Editing a minibinder against an ABM domain-containing protein

The target is an ABM domain-containing protein from Bacillaceae.

Target sequence: MFVVNASFETEKKFEERLKQKAKKNKTEIEEAKGNLSFECWKKDSADKVEYIFVSKWEEKQFFQAWISREEHVNEHKEANKKKTKAFSEAMEIKKTLRFYEAVEEDILS

Starting binder: QSEEERELELRKIAYDIAYRLGRYFRARGNIEAAGTFFVLLEMAENMGEDVEEVRREIRAAYRRFRNQ

Folding the sequences together gives this model.
Amino acid sequence: MFVVNASFETEKKFEERLKQKAKKNKTEIEEAKGNLSFECWKKDSADKVEYIFVSKWEEKQFFQAWISREEHVNEHKEANKKKTKAFSEAMEIKKTLRFYEAVEEDILS
Amino acid sequence: QSEEERELELRKIAYDIAYRLGRYFRARGNIEAAGTFFVLLEMAENMGEDVEEVRREIRAAYRRFRNQ
């Protein structure tokens, strides 16, 4: 089992962008081959909000196929045409990716 | 040119390289490579990641996959 933790932290005034991203990702990831689950967690602080997308996959290769899918390639093709503006908006969100493998049950016992 | 403008430009370059390599390997059916470069693309786009580390990872991934 392969686990992806995607953290998105931004100023509270930009939270609607994270909500829309979460809705889109939930739909797309839950339909993806090899996806086992998708959860979205929220943390509020004084001036920031963080959304964490936790997705579990049967194997790493299913996640790799999902993140390199044609729709995602086409999204970046459009962003490249508007590169400066889109990149400035992306810089308002601090994104961190973490990857995990499930520890097998025989190790835990 | 401010330090922030310079960093933004370096991130755009890293983003563009990772995007082009991701497309290149995807077109050739190398999903492992495509996935690797699209992850690096996401990291290059983000102020939370050290851009020089992302650039090093892009180069290392390219060396790994060009010989496959």

Every structure and outcome here reflects a prediction of the interface, not a lab measurement.

1. What happens when F38L replaces an aromatic ring in the binder's second helix with leucine? Result: Computed binding holds about level. F38 rests against target I67, S68, V73 and H76, while the smaller leucine reaches only I67 and S68. Binder Y15 and D16 pick up contacts with target N80, which may compensate. The ring seems dispensable, but the starting design remains the baseline.

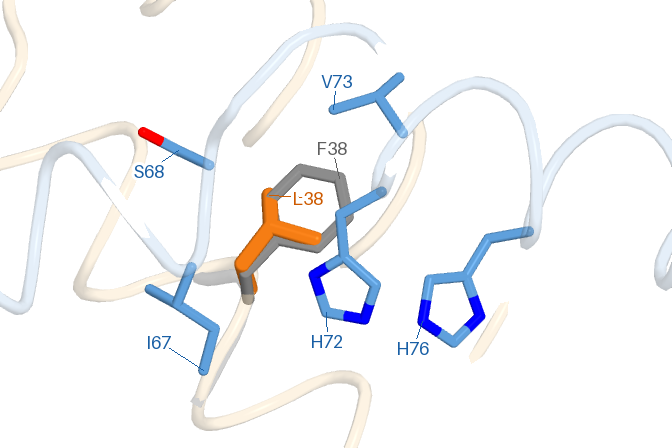
F38L beside target I67, S68, V73 and H76, with the old side chain gray, the new one orange and target residues blue. Dashes in these pictures mark polar contacts in a single prediction; a bond that most other predictions lack is treated as absent in the text.

2. How does a charge reversal in the second helix, E42K, fare? Result: The variant comes out behind in the prediction. E42 hydrogen-bonds to target H72 and H76 and forms a salt bridge with target K95. Lysine gives these up and only grazes the target. Placing a positive charge near K95 probably adds to the cost, and the baseline keeps its glutamate.

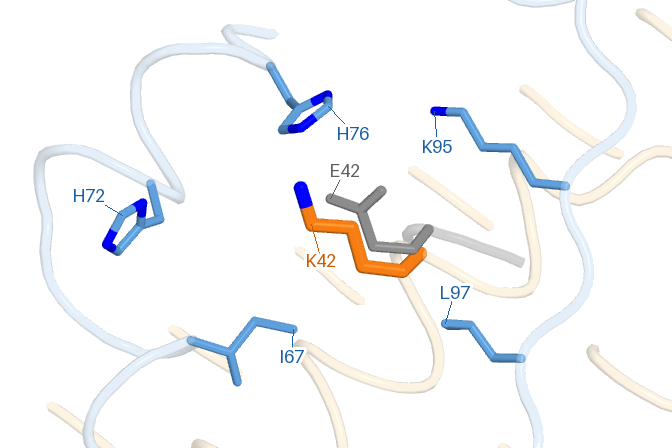
E42K among target H72, H76 and K95.

3. What about R20N in the first helix together with N46S in the loop after the second? Result: Computed binding goes up, and both edits join the baseline. R20 has no lasting contact, and N20 merely brushes target N80. S46, like the asparagine before it, lies against target K95 and hydrogen-bonds to its backbone. The contacts do not explain the gain, and this pair cannot show which edit is responsible.

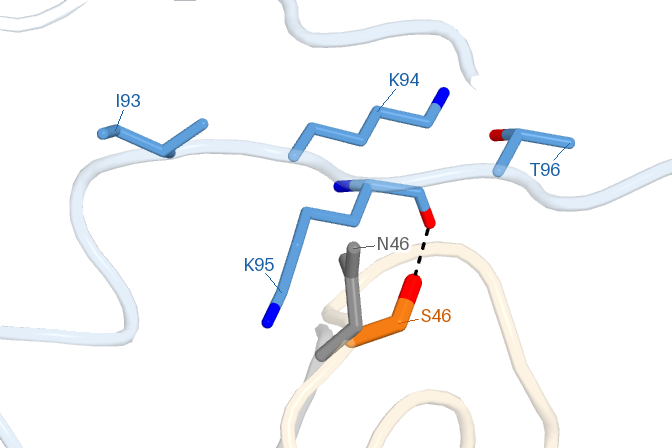
N46S alongside target I93, K94, K95 and T96.

4. What follows from making a position in each of these helices polar, with L8E and V39T? Result: Computed binding goes down, so neither is kept. L8 touches target T84, F87, S88 and M91, whereas glutamate retains only F87. V39 sits against target F63 and F99, and threonine loses F63. Both patches are largely nonpolar and plausibly suit greasy side chains better, though either edit could account for the drop.

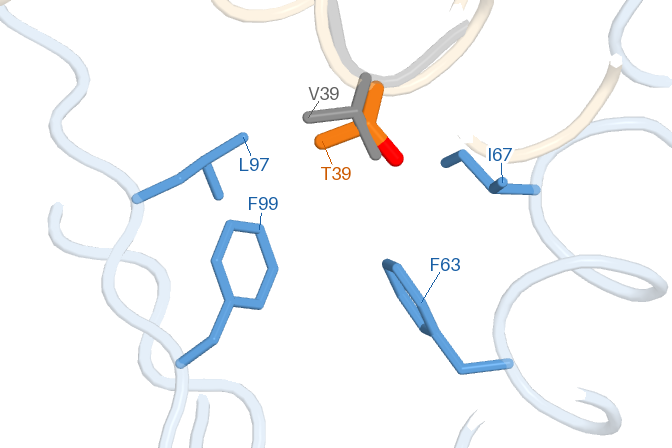
V39T near target F63, I67, L97 and F99.

5. What does Y15M do in the first helix? Result: It comes out far behind in the prediction and is set aside. Y15 hydrogen-bonds to target H76 and nestles against H76, A79 and F87. Methionine touches target N80 and F87 but lets go of H76, as does binder Y19. Tyrosine's rigid ring and hydroxyl appear to link the histidine to the nonpolar surface nearby in a way that a flexible chain cannot.

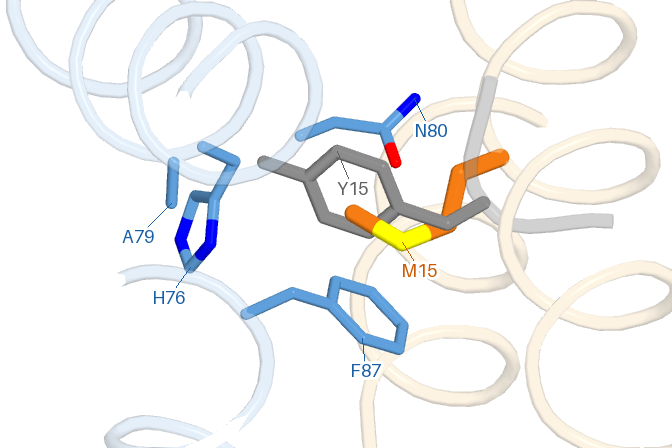
Y15M with target H76, A79, N80 and F87.

6. How do two serines fare, D16S in the first helix and M47S in the loop? Result: The pair comes out ahead in the prediction and becomes the baseline. D16's hydrogen bond to target N80 fades to a light touch. M47 leans on target M91 and K94, while S47 keeps M91 and hydrogen-bonds to its backbone. Binder K12 also gains a hydrogen bond to target T84, although binder E45 loses its salt bridge to target K95. A short polar residue may suit a loop lying close to the target backbone, but neither edit is isolated.

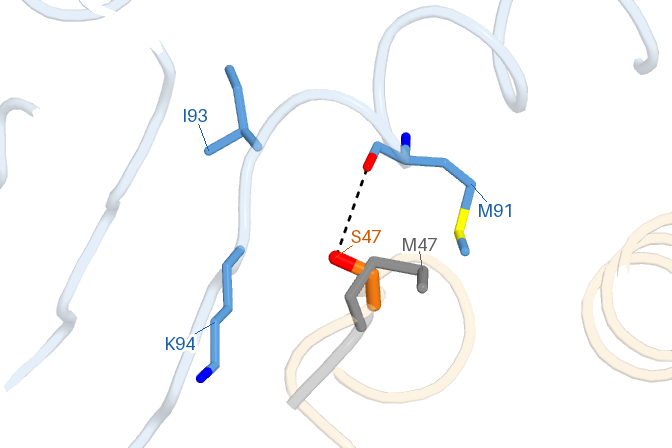
M47S next to target M91, I93 and K94.

7. What is the effect of E7D and K12M, both in the first helix? Result: Computed binding is about unchanged, and the baseline stands. Shortening E7 removes only a faint contact with target M91. M12 lies along target K83 and F87 as lysine does, and touches T84 without the hydrogen bond. This suggests that the hydrocarbon stretch of K12 matters more than its charged tip.

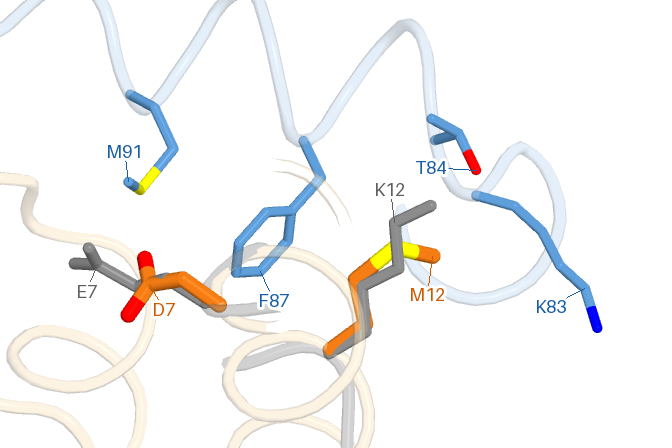
K12M and E7D with target K83, T84, F87 and M91.

8. What if F38Y adds a hydroxyl in the second helix while E45D shortens an acid in the loop? Result: The variant falls behind in the prediction and is dropped. Y38 keeps target I67, S68 and V73 but loses H76. E45 rests on target A90, whereas D45 only skims that area. Leucine at 38 also lost H76, without penalty, so the added hydroxyl or the shorter acid is a likelier cause than that loss.

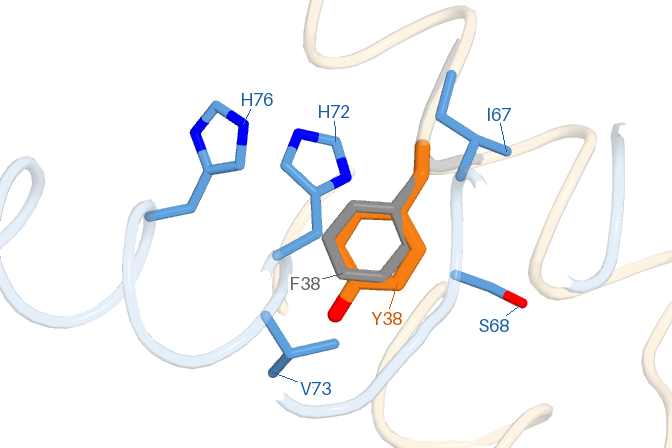
F38Y facing target I67, S68, V73 and H76.

9. How does R11D in the first helix, paired with the loop reversion S46N, compare? Result: Computed binding goes down, leaving the baseline as it is. The long arginine reaches target F87 and M91, while aspartate reaches only F87. N46 makes the same contacts with target K95 as serine. Elsewhere, binder K12 loses its hydrogen bond to target T84, and binder E49 its salt bridge to target R98. The shorter reach may matter, but the loop edit could equally be responsible.

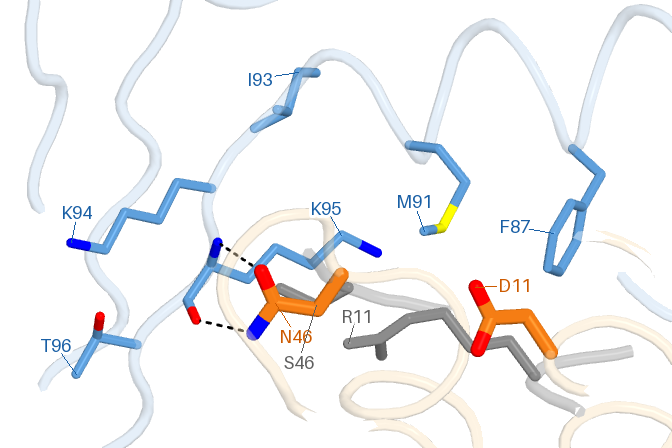
S46N and R11D with target F87, M91, K94 and K95.

10. What does an aromatic residue in the first helix, K12Y, change? Result: The prediction puts it about level with the baseline, which keeps lysine. Tyrosine preserves the contacts with target K83 and F87 and trades hydrogen bonding with T84 for hydrogen bonding with N80. Together with the methionine variant, this suggests that various long side chains can cover this part of the target helix.

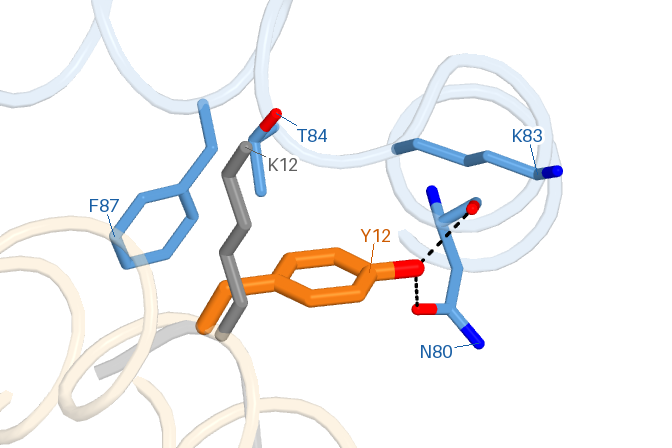
K12Y beside target N80, K83, T84 and F87.

11. What comes of E3P near the start of the first helix and L41V in the second? Result: This variant comes out ahead in the prediction, and both edits carry forward. Position 3 has no stable contact before or after, and valine touches target H76 just as leucine does. The contacts offer no explanation. A more compact side chain might fit better beside H76, or proline might influence how the helix begins.

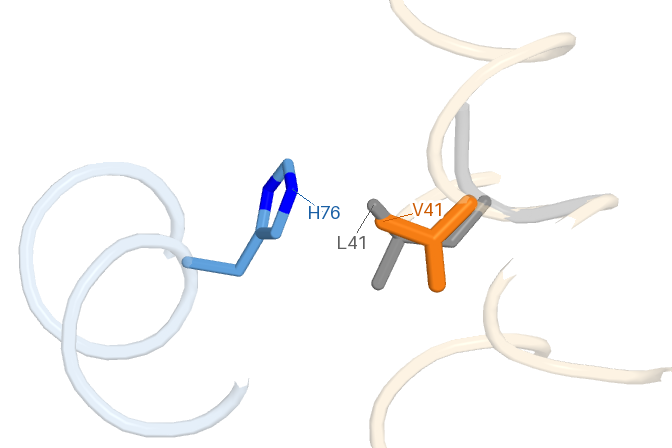
L41V against target H76.

12. How does the binder respond to Y15L in the first helix with V41S in the second? Result: Computed binding goes down sharply, and both are discarded. Y15 hydrogen-bonds to target H76 and also touches A79, N80 and F87; leucine retains only F87. Serine at 41 loses valine's contact with target H76, and binder Y19 comes off that histidine too. The edits cannot be separated, but as with Y15M, a large drop accompanies a retreat from H76.

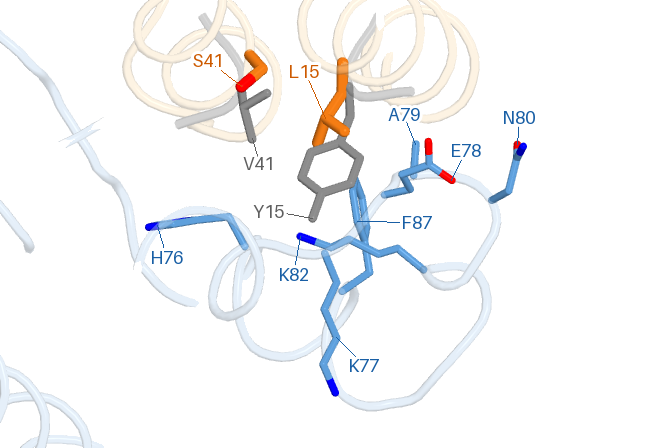
Y15L and V41S with target H76, A79, N80 and F87.

13. What about larger residues in these two helices, Y15W and G35Q? Result: The variant lands far behind in the prediction and is not kept. The binder shifts on the target. Tryptophan lies against target K82, K83 and F87, without tyrosine's hydrogen bonding to H76. G35 only brushes target Q64, I67 and S68, while glutamine presses against Q64 and A65. Extra bulk at either position could be what displaces the binder.

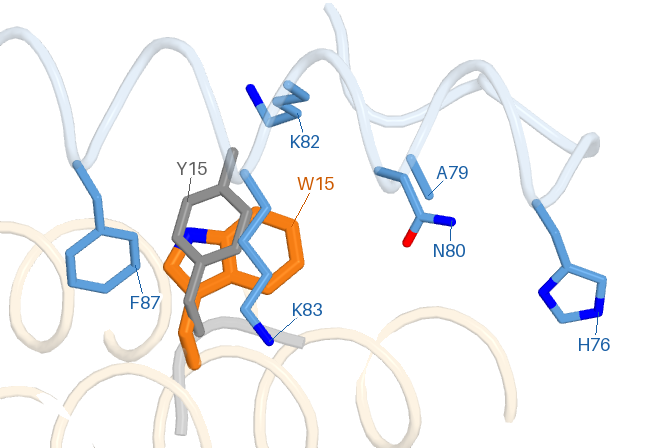
Y15W among target H76, K82, K83 and F87.

14. What happens with T36Y and the reversion V41L, both in the second helix? Result: Computed binding goes down, so the baseline holds. T36 lightly touches target Q64, and tyrosine finds no consistent partner. Leucine at 41 meets target H76 as valine does, so the contacts say little. The outcome fits a preference for valine, as in variant 11, although each comparison includes another edit.

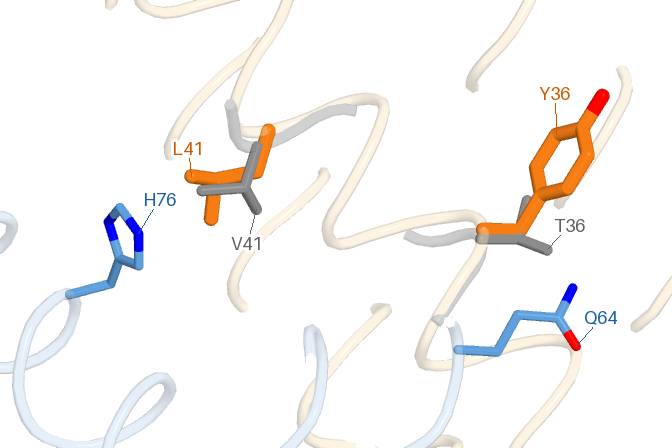
V41L and T36Y with target Q64 and H76.

15. How do smaller side chains in the first helix, L8V and Y19S, fare? Result: They come out behind in the prediction, and neither is adopted. Position 8 trades target F87 for T84 and M91. Y19 stretches across target V73, H76 and K77 and hydrogen-bonds to the V73 backbone, whereas serine scarcely reaches H76. Losing that broad aromatic cover looks like the larger cost, though the pair cannot establish it.

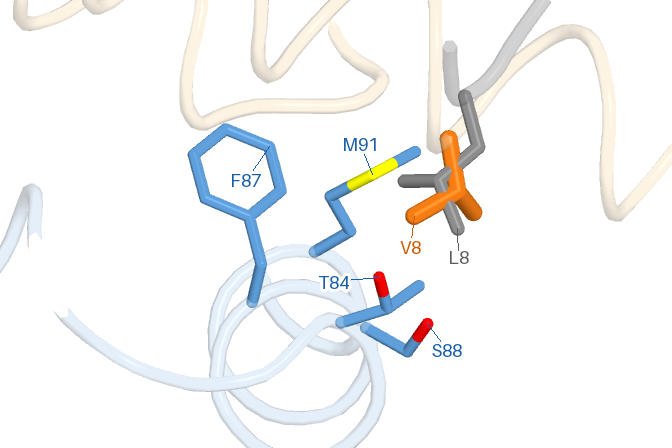
L8V near target T84, F87, S88 and M91.

16. What does the loop reversion S46N do on its own? Result: Computed binding goes down, and serine stays. Both residues touch target K95 and hydrogen-bond to its backbone, so their own contacts do not explain the difference. Neighbouring binder E45 loses target F87, hinting that the larger asparagine changes how the loop sits. This isolates a preference for serine, which may also have contributed to the outcomes of variants 3 and 9.

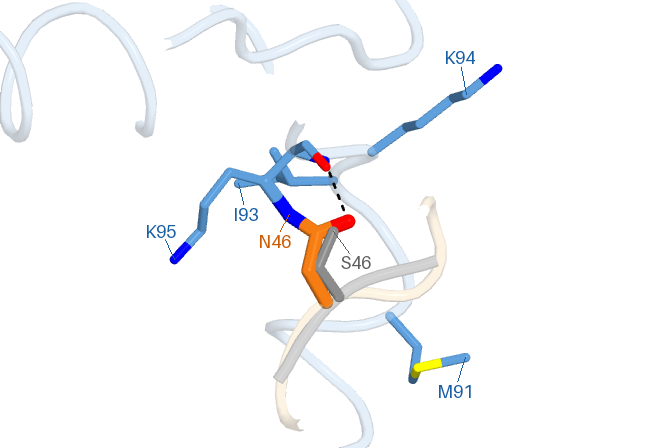
S46N beside target M91, I93, K94 and K95.

17. What if E45F swaps an acid in the loop for an aromatic ring? Result: The variant comes out ahead in the prediction and becomes the baseline. Glutamate touches target F87 and A90, and phenylalanine extends that to H76 and A86. This mostly nonpolar patch probably suits a ring better than a charge. Binder S16 gains a hydrogen bond to target K83, and the backbone of binder S47 pairs with that of target I93, while binder S46 loses its bond to the target K95 backbone.

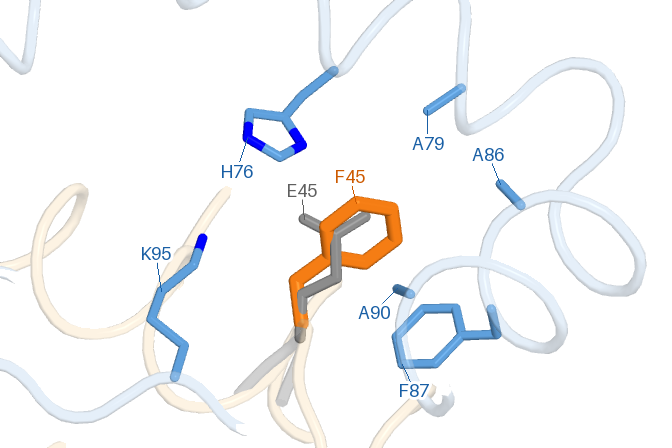
E45F among target H76, A86, F87 and A90.

18. How does K12I in the first helix combine with F45R in the loop? Result: Computed binding goes down, and the baseline is retained. Isoleucine keeps target F87 but loses K83 and the hydrogen bond to T84. Arginine keeps target F87 and A90 but gives up H76 and A86, and binder S47 loses its hydrogen bonds to the target backbone. Returning a charge to position 45 plausibly undoes the ring's benefit, though K12I may share the cost.

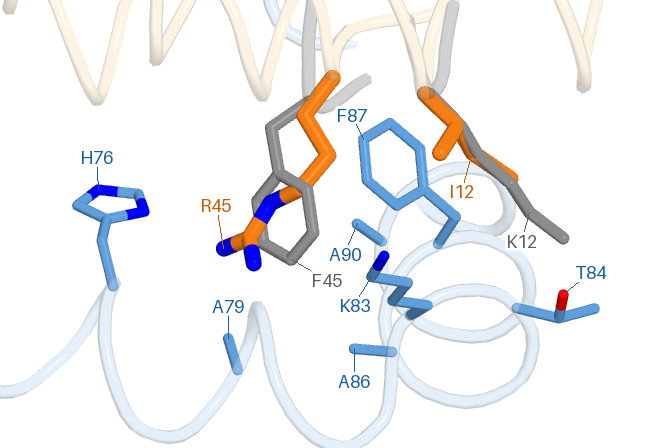
F45R and K12I with target H76, K83, T84, A86, F87 and A90.

The best design overall is variant 17, which comes out far ahead of the start in the prediction and has a confidently modelled interface. It carries E3P, D16S, R20N, L41V, E45F, N46S and M47S.

Final binder: QSPEERELELRKIAYSIAYNLGRYFRARGNIEAAGTFFVLVEMAFSSGEDVEEVRREIRAAYRRFRNQ

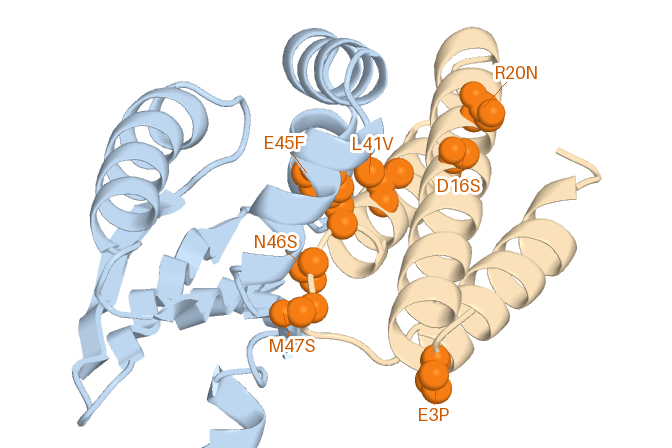
The whole final complex, with the target pale blue, the binder pale orange and side chains that differ from the start as orange spheres.

The predictions favor a binder that surrounds target H76 and covers the nonpolar surface around target F87. Binder Y15 links the two, and every variant replacing it falls far behind. The predictions also favor glutamate at binder position 42, where it meets target H72, H76 and K95, phenylalanine at 45 against target A86, F87 and A90, and a small serine at 46. Evidence from paired edits points less firmly to tyrosine at 19, nonpolar residues at 8 and 39, a compact valine at 41 and serine at 47.

Binder positions 12 and 38 allow more freedom: lysine, methionine or tyrosine serves at 12, and phenylalanine or leucine at 38. For predicted binding, the clearest things to avoid are replacing Y15, reversing the charge at 42 and restoring asparagine at 46. Charged or polar side chains facing the target's nonpolar patches, at binder positions 8, 39 and 45, also appear less favorable.